# Designing a minibinder for the edge of a galectin-like protein

A phenylalanine lies in a strand near the end of this target's chain, part of an oily patch that it shares with the chain's first few residues. The target is a galectin-1-like protein from the smelt family, Osmeridae, and the binder was a 64-residue miniprotein. All structures and outcomes here reflect a computer's prediction of the interface, and none was measured in a lab.

Target sequence: MELDINNLDLAVGQQLTVYGKIPDDGKRFGIFLGCDPKNFAVHFNPRWDDPQDGTTIVVNSMTNSVWEHEIREANTLQRGSYVTIVIALESKTLFKIKLPSGHTIPFPNRKSMDIDYIRIKGAFQLKSFKMGEMVVESRMQVDATLKDDH

Starting binder: MSERRLHRLRIQVYDDDGELLVTLEVERYSSRGAARTLLNQLRDALADVLDGDVTVEADDEEVD

Predicted structure:
């Protein structure tokens, strides 16, 4: 599948929550965040059974159609399952990508481009997409939730 | 600039049998006009992805 959305205007302090099913036979999918189809601040790219890369998550950026420096992470996403991926623009210079396992991948915001364009492409059956404020209260509320009236 | 309020924009797409296929939701502070523009763009993006007959429901709600 391929979904292309313009004018989303993801700002510092906001996050994108993507929920969907990974097909049983999926080879890869991508979530692209940037200002247009040639410039991405983030490309989040899980791969399975890749002839060169095996089963891995690749994260990169693109400037003027040229891919930049990759980071690689273990791919614990299970094909055939529903997954939630959260991508937050935590600061002007830092994205955080949260996996279902609770593992968070830090990724630099290398060019600080406007995040107006989103693409979701590949072996992924989108079920819901949410963009809103980061749960800054959740960090403080984790302490408050743990308080429990004991 | 126009007064900005928190808007919750929601698009829900159903198949011919009335089964919910996908939900898109955006919460943002915006003017009413900017919110409606984004809502229309979300609807159009889903229409381009989906083939066959689908029903699209779109809601714009201001949240206090």
């Amino acid at each position: 599948m391929e979904l292309d959305i313009n004018n989303l205007d993801l700002a510092v302090g906001q996050q994108l929550t993507v929920y969907g099913k990974i097909p049983d036979d999926g080879k890869r999918f991508g979530i692209f965040l940037g200002c247009d189809p040639k410039n991405f601040a983030v490309h989040f790219n899980p791969r399975w059974d890749d002839p060169q890369d095996g089963t891995t998550i690749v994260v990169n950026s693109m400037t003027n159609s040229v891919w930049e420096h990759e980071i690689r992470e273990a791919n614990t996403l299970q094909r055939g399952s529903y997954v939630t991926i959260v991508i937050a623009l935590e600061s002007k210079t830092l994205f955080k990508i949260k996996l279902p396992s609770g593992h968070t991948i830090p990724f630099p915001n290398r060019k600080s481009m406007d995040i107006d364009y989103i693409r979701i492409k590949g072996a992924f059956q989108l079920k819901s997409f949410k963009m809103g404020e980061m749960v800054v209260e959740s960090r403080m509320q984790v302490d408050a939730t743990l308080k429990d009236d004991h | 600039m126009s007064e900005r309020r928190l808007h919750r924009l929601r698009i829900q797409v159903y198949d011919d049998d009335g089964e919910l296929l996908v939900t898109l939701e955006v919460e943002r502070y915006s003017s009413r006009g900017a919110a409606r523009t984004l809502l229309n763009q979300l609807r159009d993006a889903l229409a381009d992805v989906l083939d066959g007959d689908v029903t699209v429901e779109a809601d714009d709600e201001e949240v206090d």

That phenylalanine is the target's Phe129. In the starting model, the binder's second strand paired with the target strand running from Leu126 to Met131, while the binder's helix lay against the target's Leu3, Ile5, Asn7 and Leu8. Below, residues 22 to 49 belong to the binder, and all lower and higher numbers to the target. A script chose the replacements, building each candidate from the best so far, the working design.

## The paired strands and the helix beside them

For the candidate with Glu27 to Leu and Leu38 to Val, we'd expect weaker binding than the starting design's. Glu27 had shared backbone hydrogen bonds with the target's Met131, and Leu38 had rested against Leu8. The candidate had no reliable placement on the target. Valine may have been too short to reach Leu8, though either replacement could be responsible.

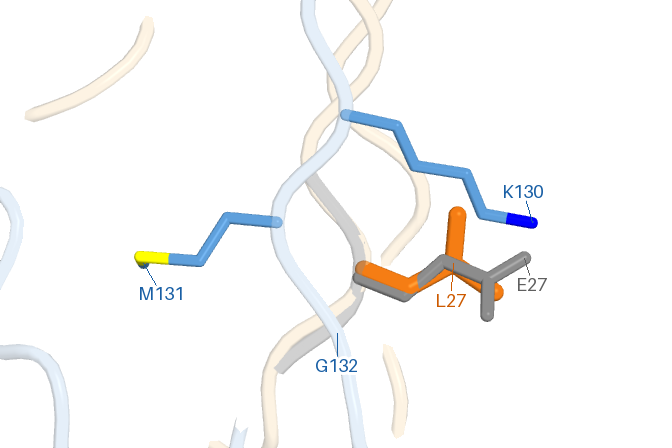
Glu27 to Leu, overlaid on the earlier pose beside Lys130, Met131 and Gly132, with the old side chain gray, the new one orange and target residues blue. These views use one predicted model apiece and draw its polar contacts as dashes; the text goes by what most predictions agree on, which may be fewer bonds.

With Glu25 to Ala and Glu27 to Pro, the binder was predicted to grip far worse, and its position became uncertain. Both glutamates had paired through their backbones with the target strand. Proline has no amide hydrogen to donate and fits poorly within a sheet, so it plausibly disrupted the pairing at Met131. Alanine also removed the side chain that had touched Lys130.

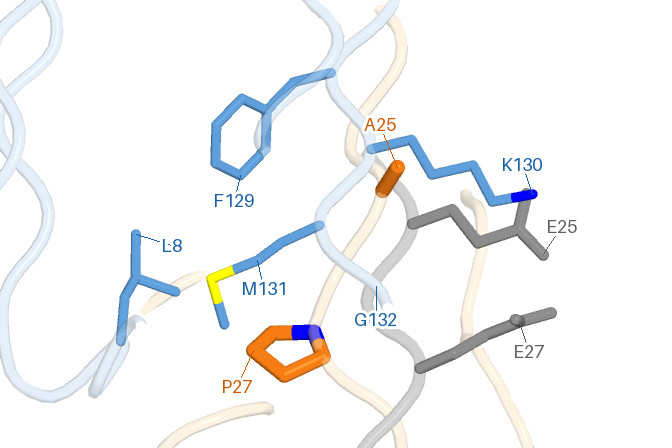
Glu25 to Ala and Glu27 to Pro, overlaid on the earlier pose near the target's Leu8 and Phe129 to Gly132.

Carrying Leu38 to Phe and Val49 to Tyr, the binder formed a stronger predicted interaction. Phe38 extended its reach from Leu8 to Ile5 and Asn7. Where Val49 had met only Leu3, Tyr49 also covered Met1, Glu2 and Leu126, and hydrogen-bonded to Leu126's backbone. The rings probably buried more of the oily patch, and this became the working design.

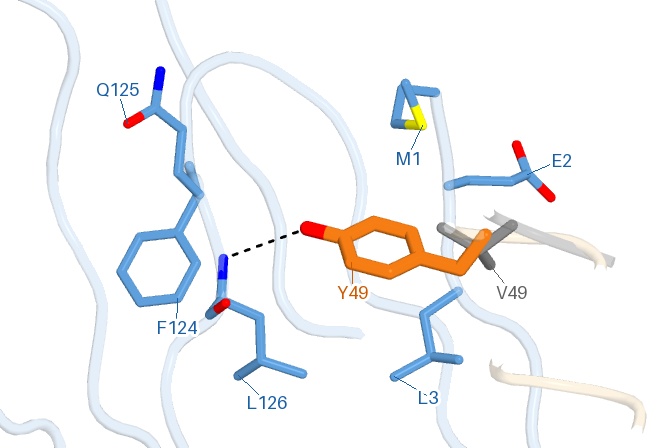
Val49 to Tyr, with the target's Met1 to Leu3 and Phe124 to Leu126.

Next came Val22 to Leu, Arg28 to Lys and Gln41 to Asp, a computed improvement. Leu22 stayed against Leu126. Lys28 kept arginine's hydrogen bond to the Asn7 backbone and its salt bridge with Asp9, and also lay snugly against Asp9. Asp41 gave up a hydrogen bond to Asn7, while Leu46 gained contact with Leu3 and Phe38 lost Leu8. These mixed changes single out no cause, and all three replacements were carried forward.

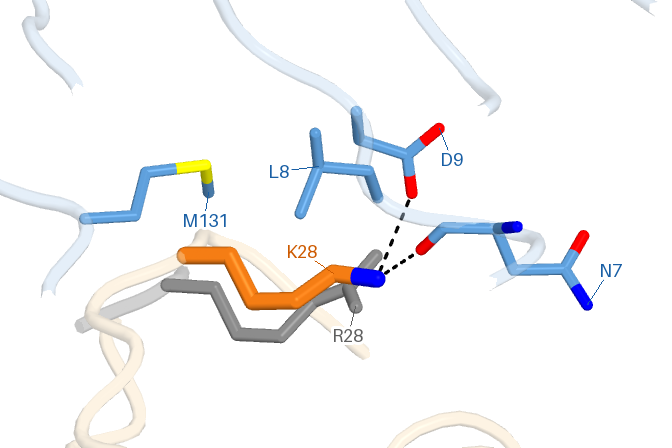
Arg28 to Lys, with the target's Asn7, Leu8, Asp9 and Met131.

## Side chains along the binder's strand

Glu25 to Gln and Glu27 to Asp left the binder's predicted binding on par with the working design's. Both positions kept their backbone bonds, while Gln25 touched Lys130 and Asp27 touched Gly132. Conservative replacements seemed to matter little where the main chain did the work. The working design stayed as it was.

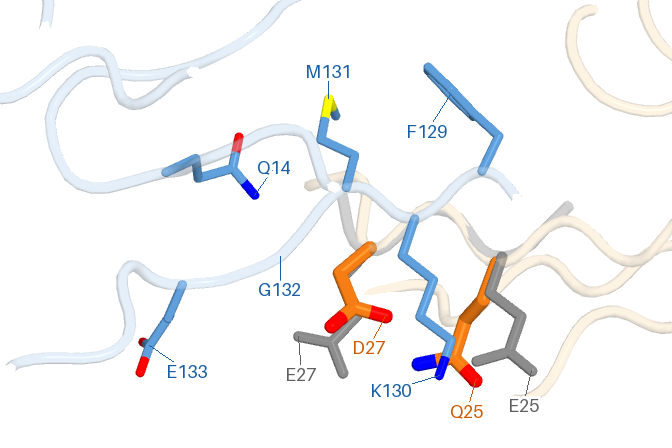
Glu25 to Gln and Glu27 to Asp, with the target's Gln14 and Phe129 to Glu133.

For Leu24 to Tyr with Lys28 to Phe, we'd expect far weaker binding. Leu24 had sat against Phe129, and Lys28 had offered a positive charge to Asp9. The model could not settle on an arrangement for this pair. Phenylalanine cannot form that salt bridge, and tyrosine may have crowded Phe129, but the two effects could not be separated.

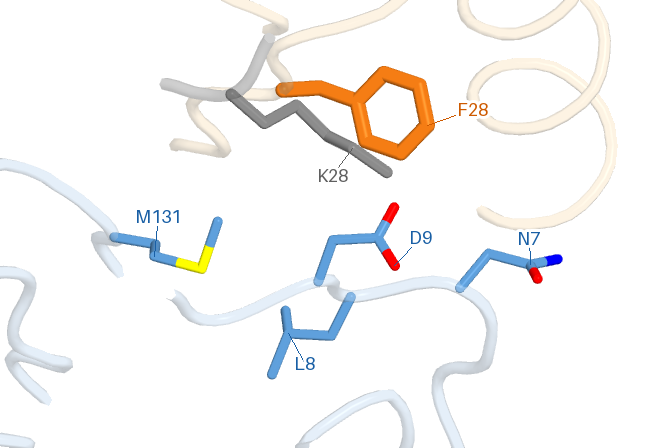
Lys28 to Phe, overlaid on the earlier pose near the target's Asn7, Leu8, Asp9 and Met131.

With Thr23 to Asn and Glu25 to Phe, the modelled grip was about the same, and neither was kept. Backbone pairing with Lys127, Phe129 and Met131 survived. Asn23 added a backbone hydrogen bond to Ser128, and Phe25 leaned on Lys130. Trading an acid for an aromatic ring with so little effect suggested that position 25 had room for variety.

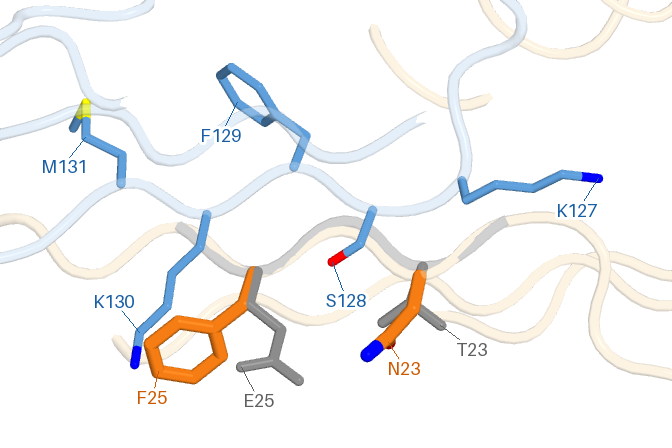
Thr23 to Asn and Glu25 to Phe, along the target's Lys127 to Met131.

Carrying Leu24 to Asp and Lys28 to Arg, the binder made a weaker predicted interaction. Arg28 preserved the salt bridge with Asp9 and bonded to the backbones of Asn7 and Leu8. Asp24 still touched Phe129, but it put a charge against a nonpolar ring, where shedding water is costly. That was the likelier problem, although arginine was not tested alone.

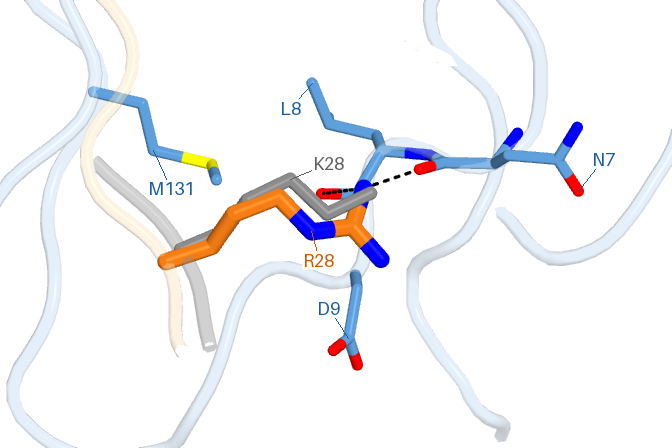
Lys28 to Arg, with the target's Asn7, Leu8, Asp9 and Met131.

The pairing of Leu22 to Asp with Leu46 to Val was a large regression in the prediction, with no dependable bound arrangement. Leu22 had met the target's Leu126, and Leu46 its Leu3. One oily contact was exchanged for a charge and the other shortened, and either could have loosened this end of the interface.

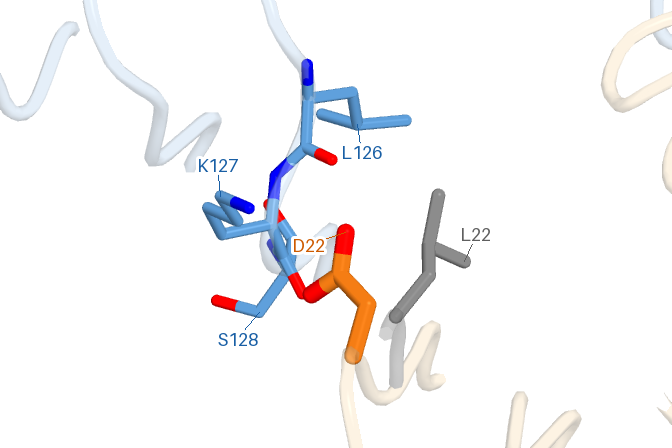
Leu22 to Asp, overlaid on the earlier pose beside the target's Leu126, Lys127 and Ser128.

Leu22 to Val and Thr23 to Ile presumably left binding level with the working design's, which was retained. Valine still reached Leu126, and Ile23 kept the backbone pairing while touching Ser128. Both side chains suit strands, and a smaller hydrophobic residue apparently sufficed at position 22.

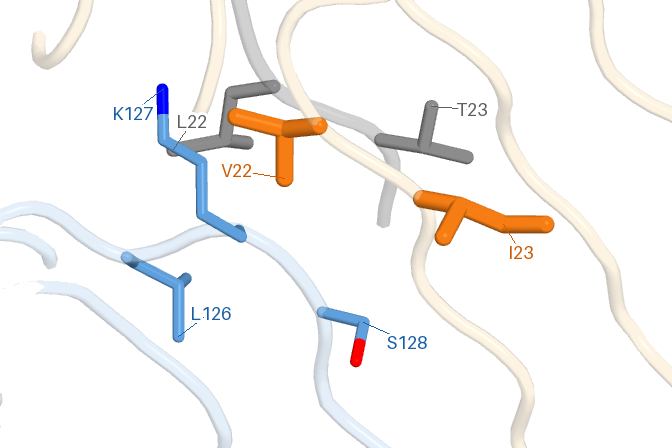
Leu22 to Val and Thr23 to Ile, with the target's Leu126, Lys127 and Ser128.

## The helix, the strand and the patch between them

For Leu42 to Trp with Tyr49 to Ile, we'd expect stronger binding. Leu42 had touched only Ile5, whereas Trp42 spanned Leu3, Ile5 and Phe129, bridging the target's two segments. Ile49 kept just Met1 from tyrosine's broad footprint, and Leu46 drew back from Leu3. On the strand, Val26 gained Phe129 and Thr23 hydrogen-bonded to Ser128. Filling the middle of the patch may have outweighed the losses at its rim. Both replacements entered the working design.

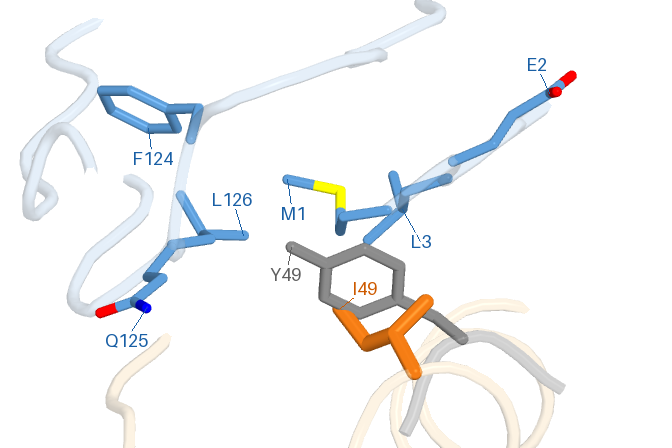
Tyr49 to Ile, with the target's Met1 to Leu3 and Phe124 to Leu126.

With Glu25 to Gln and Ser30 to Arg, the binder was predicted to grip far worse and could not be placed with any certainty. Gln25 had been tolerated in an earlier candidate, which cast suspicion on Arg30. Yet Ser30 had made no lasting contact with the target, so the contacts did not explain this result.

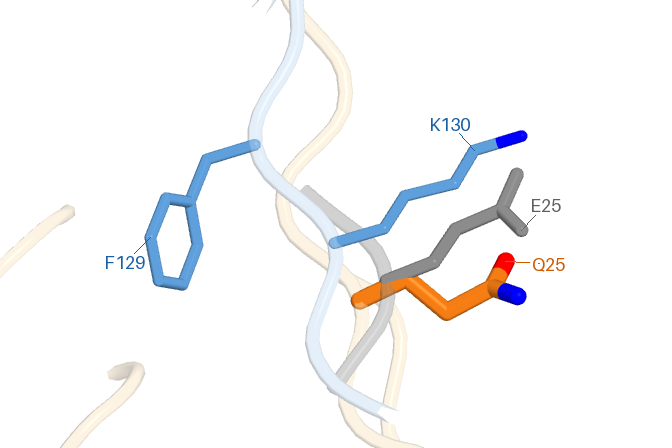
Glu25 to Gln, overlaid on the earlier pose beside the target's Phe129 and Lys130.

Carrying Leu24 to Met, Phe38 to Val and Ile49 to Trp, the binder formed a far weaker computed interaction. Met24 stayed on Phe129, and Trp49 spread over Met1, Glu2, Leu3 and Leu126. However, Val38 lost Ile5 and Leu8, Trp42 lost Leu3, and Val26 left Phe129. Extra bulk at the rim apparently could not make up for thinner packing in the middle, and may have disturbed it.

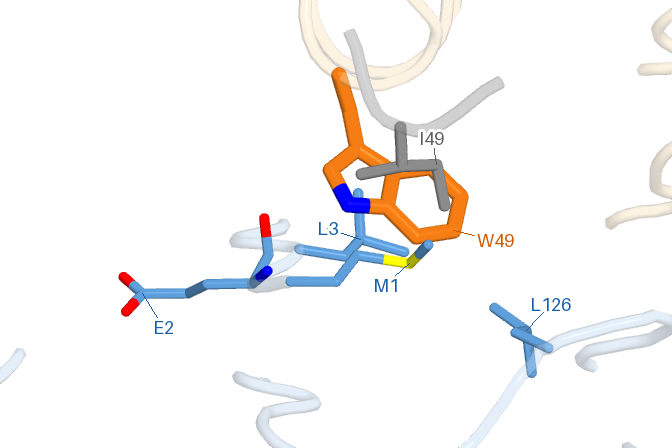
Ile49 to Trp, with the target's Met1, Glu2, Leu3 and Leu126.

The combination of Leu22 to Ile, Phe38 to Leu and Trp42 to Leu was a predicted step backward. Ile22 only grazed Leu126 and Lys127. Leu38 retained just Asn7 and Leu42 just Ile5, while Lys28 lost its salt bridge. Removing both rings uncovered much of the patch, which supported their value without showing which mattered more.

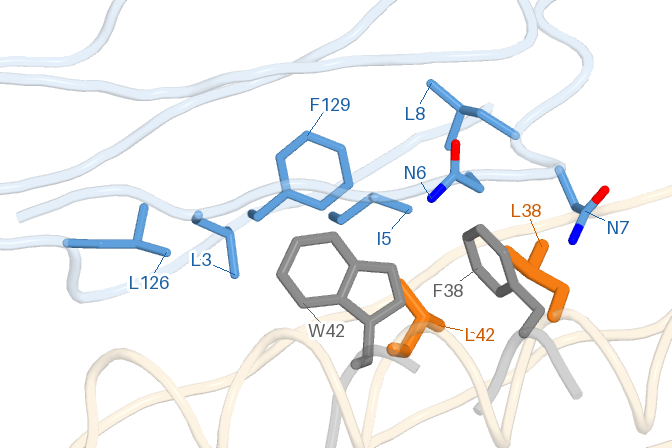
Phe38 to Leu and Trp42 to Leu, among the target's Leu3, Ile5 to Leu8, Leu126 and Phe129.

## Around the margins of the patch

Glu25 to Arg and Ala45 to Arg presumably made the binder far inferior, as no convincing complex emerged. Ala45 had sat against Leu3, a poor setting for a long, charged side chain. Arg25 would also have brought a positive charge next to Lys130. Crowding and repulsion were both plausible explanations.

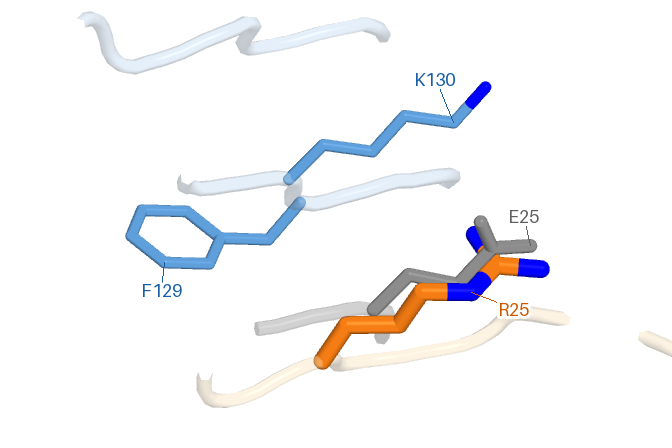
Glu25 to Arg, overlaid on the earlier pose beside the target's Phe129 and Lys130.

For Asp41 to Tyr with Leu46 to Ser, we'd expect much weaker binding. Both original residues had only brushed the target. Tyr41 rested against Asn7, but Ser46 made no persistent contact, Trp42 lost Leu3 and Val26 lost Phe129. Leu46 may have helped hold the helix in place, or the new ring may have shifted it.

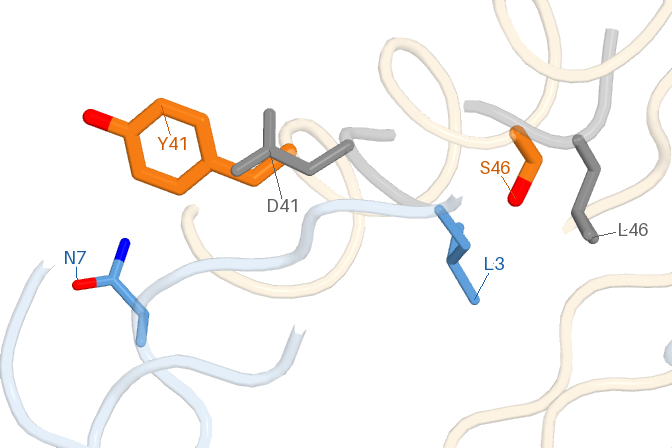
Asp41 to Tyr and Leu46 to Ser, with the target's Leu3 and Asn7.

With Leu24 to Ala and Asp41 to Phe, the predicted grip was far worse, and the binder's placement was unresolved. Alanine removed most of the side chain that had met Phe129, while phenylalanine added bulk where Asp41 had skimmed Ile5 and Asn7. Both positions had already featured in weaker candidates, so neither could be blamed alone.

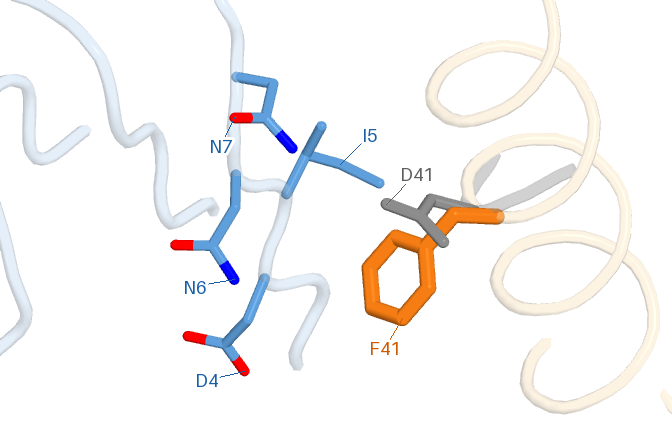
Asp41 to Phe, overlaid on the earlier pose beside the target's Asp4 to Asn7.

Carrying Glu27 to Phe and Ile49 to Met, the binder made a weaker modelled interaction. Phe27 stayed paired with Met131, but its backbone lost a hydrogen bond to Gln14. Met49 reached beyond Met1 to Glu2 and Leu3, and Leu46 regained Leu3. The lost bond may have contributed, and wider contact at position 49 again came without an overall gain.

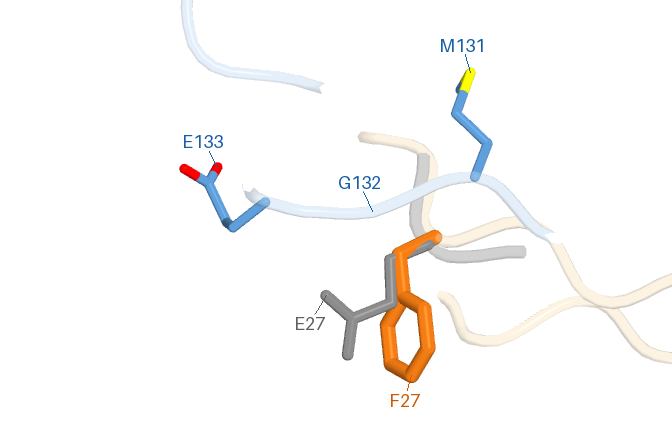
Glu27 to Phe, with the target's Met131, Gly132 and Glu133.

## The whole interface

The best design was the candidate that introduced Trp42 and Ile49, and it also carried Leu22, Lys28, Phe38 and Asp41. It was predicted to bind far better than the starting binder, with a confidently modelled interface.

Final binder: MSERRLHRLRIQVYDDDGELLLTLEVEKYSSRGAARTFLNDWRDALADILDGDVTVEADDEEVD

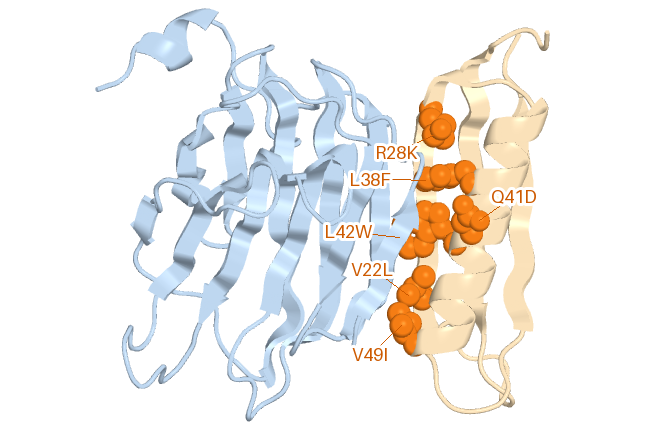
The final complex, with the target pale blue, the binder pale orange and side chains that differ from the start as orange spheres.

The predictions favor a binder strand that pairs with the target's Lys127, Phe129 and Met131 through the backbones of positions 23, 25 and 27. Side chains at 23 and 25 could vary, while 27 fared best as an acid. Hydrophobic residues suited the neighboring positions: leucine or valine at 22 against Leu126, leucine at 24 against Phe129, and valine at 26 against Phe129 and Met131. A positive charge at 28 complemented Asp9.

On the helix, the predictions favor large aromatic residues at 38 and 42, covering the target's Leu3, Ile5, Leu8 and Phe129. Around them, the best design had a small alanine at 45, leucine at 46 and a modest isoleucine at 49.

Because replacements came in groups, the warnings are inferences. The predictions argue against proline in the paired strand, charges facing the oily patch at 22, 24 or 45, arginine at 30, aromatic rings at 41, and smaller side chains at 38, 42 or 46.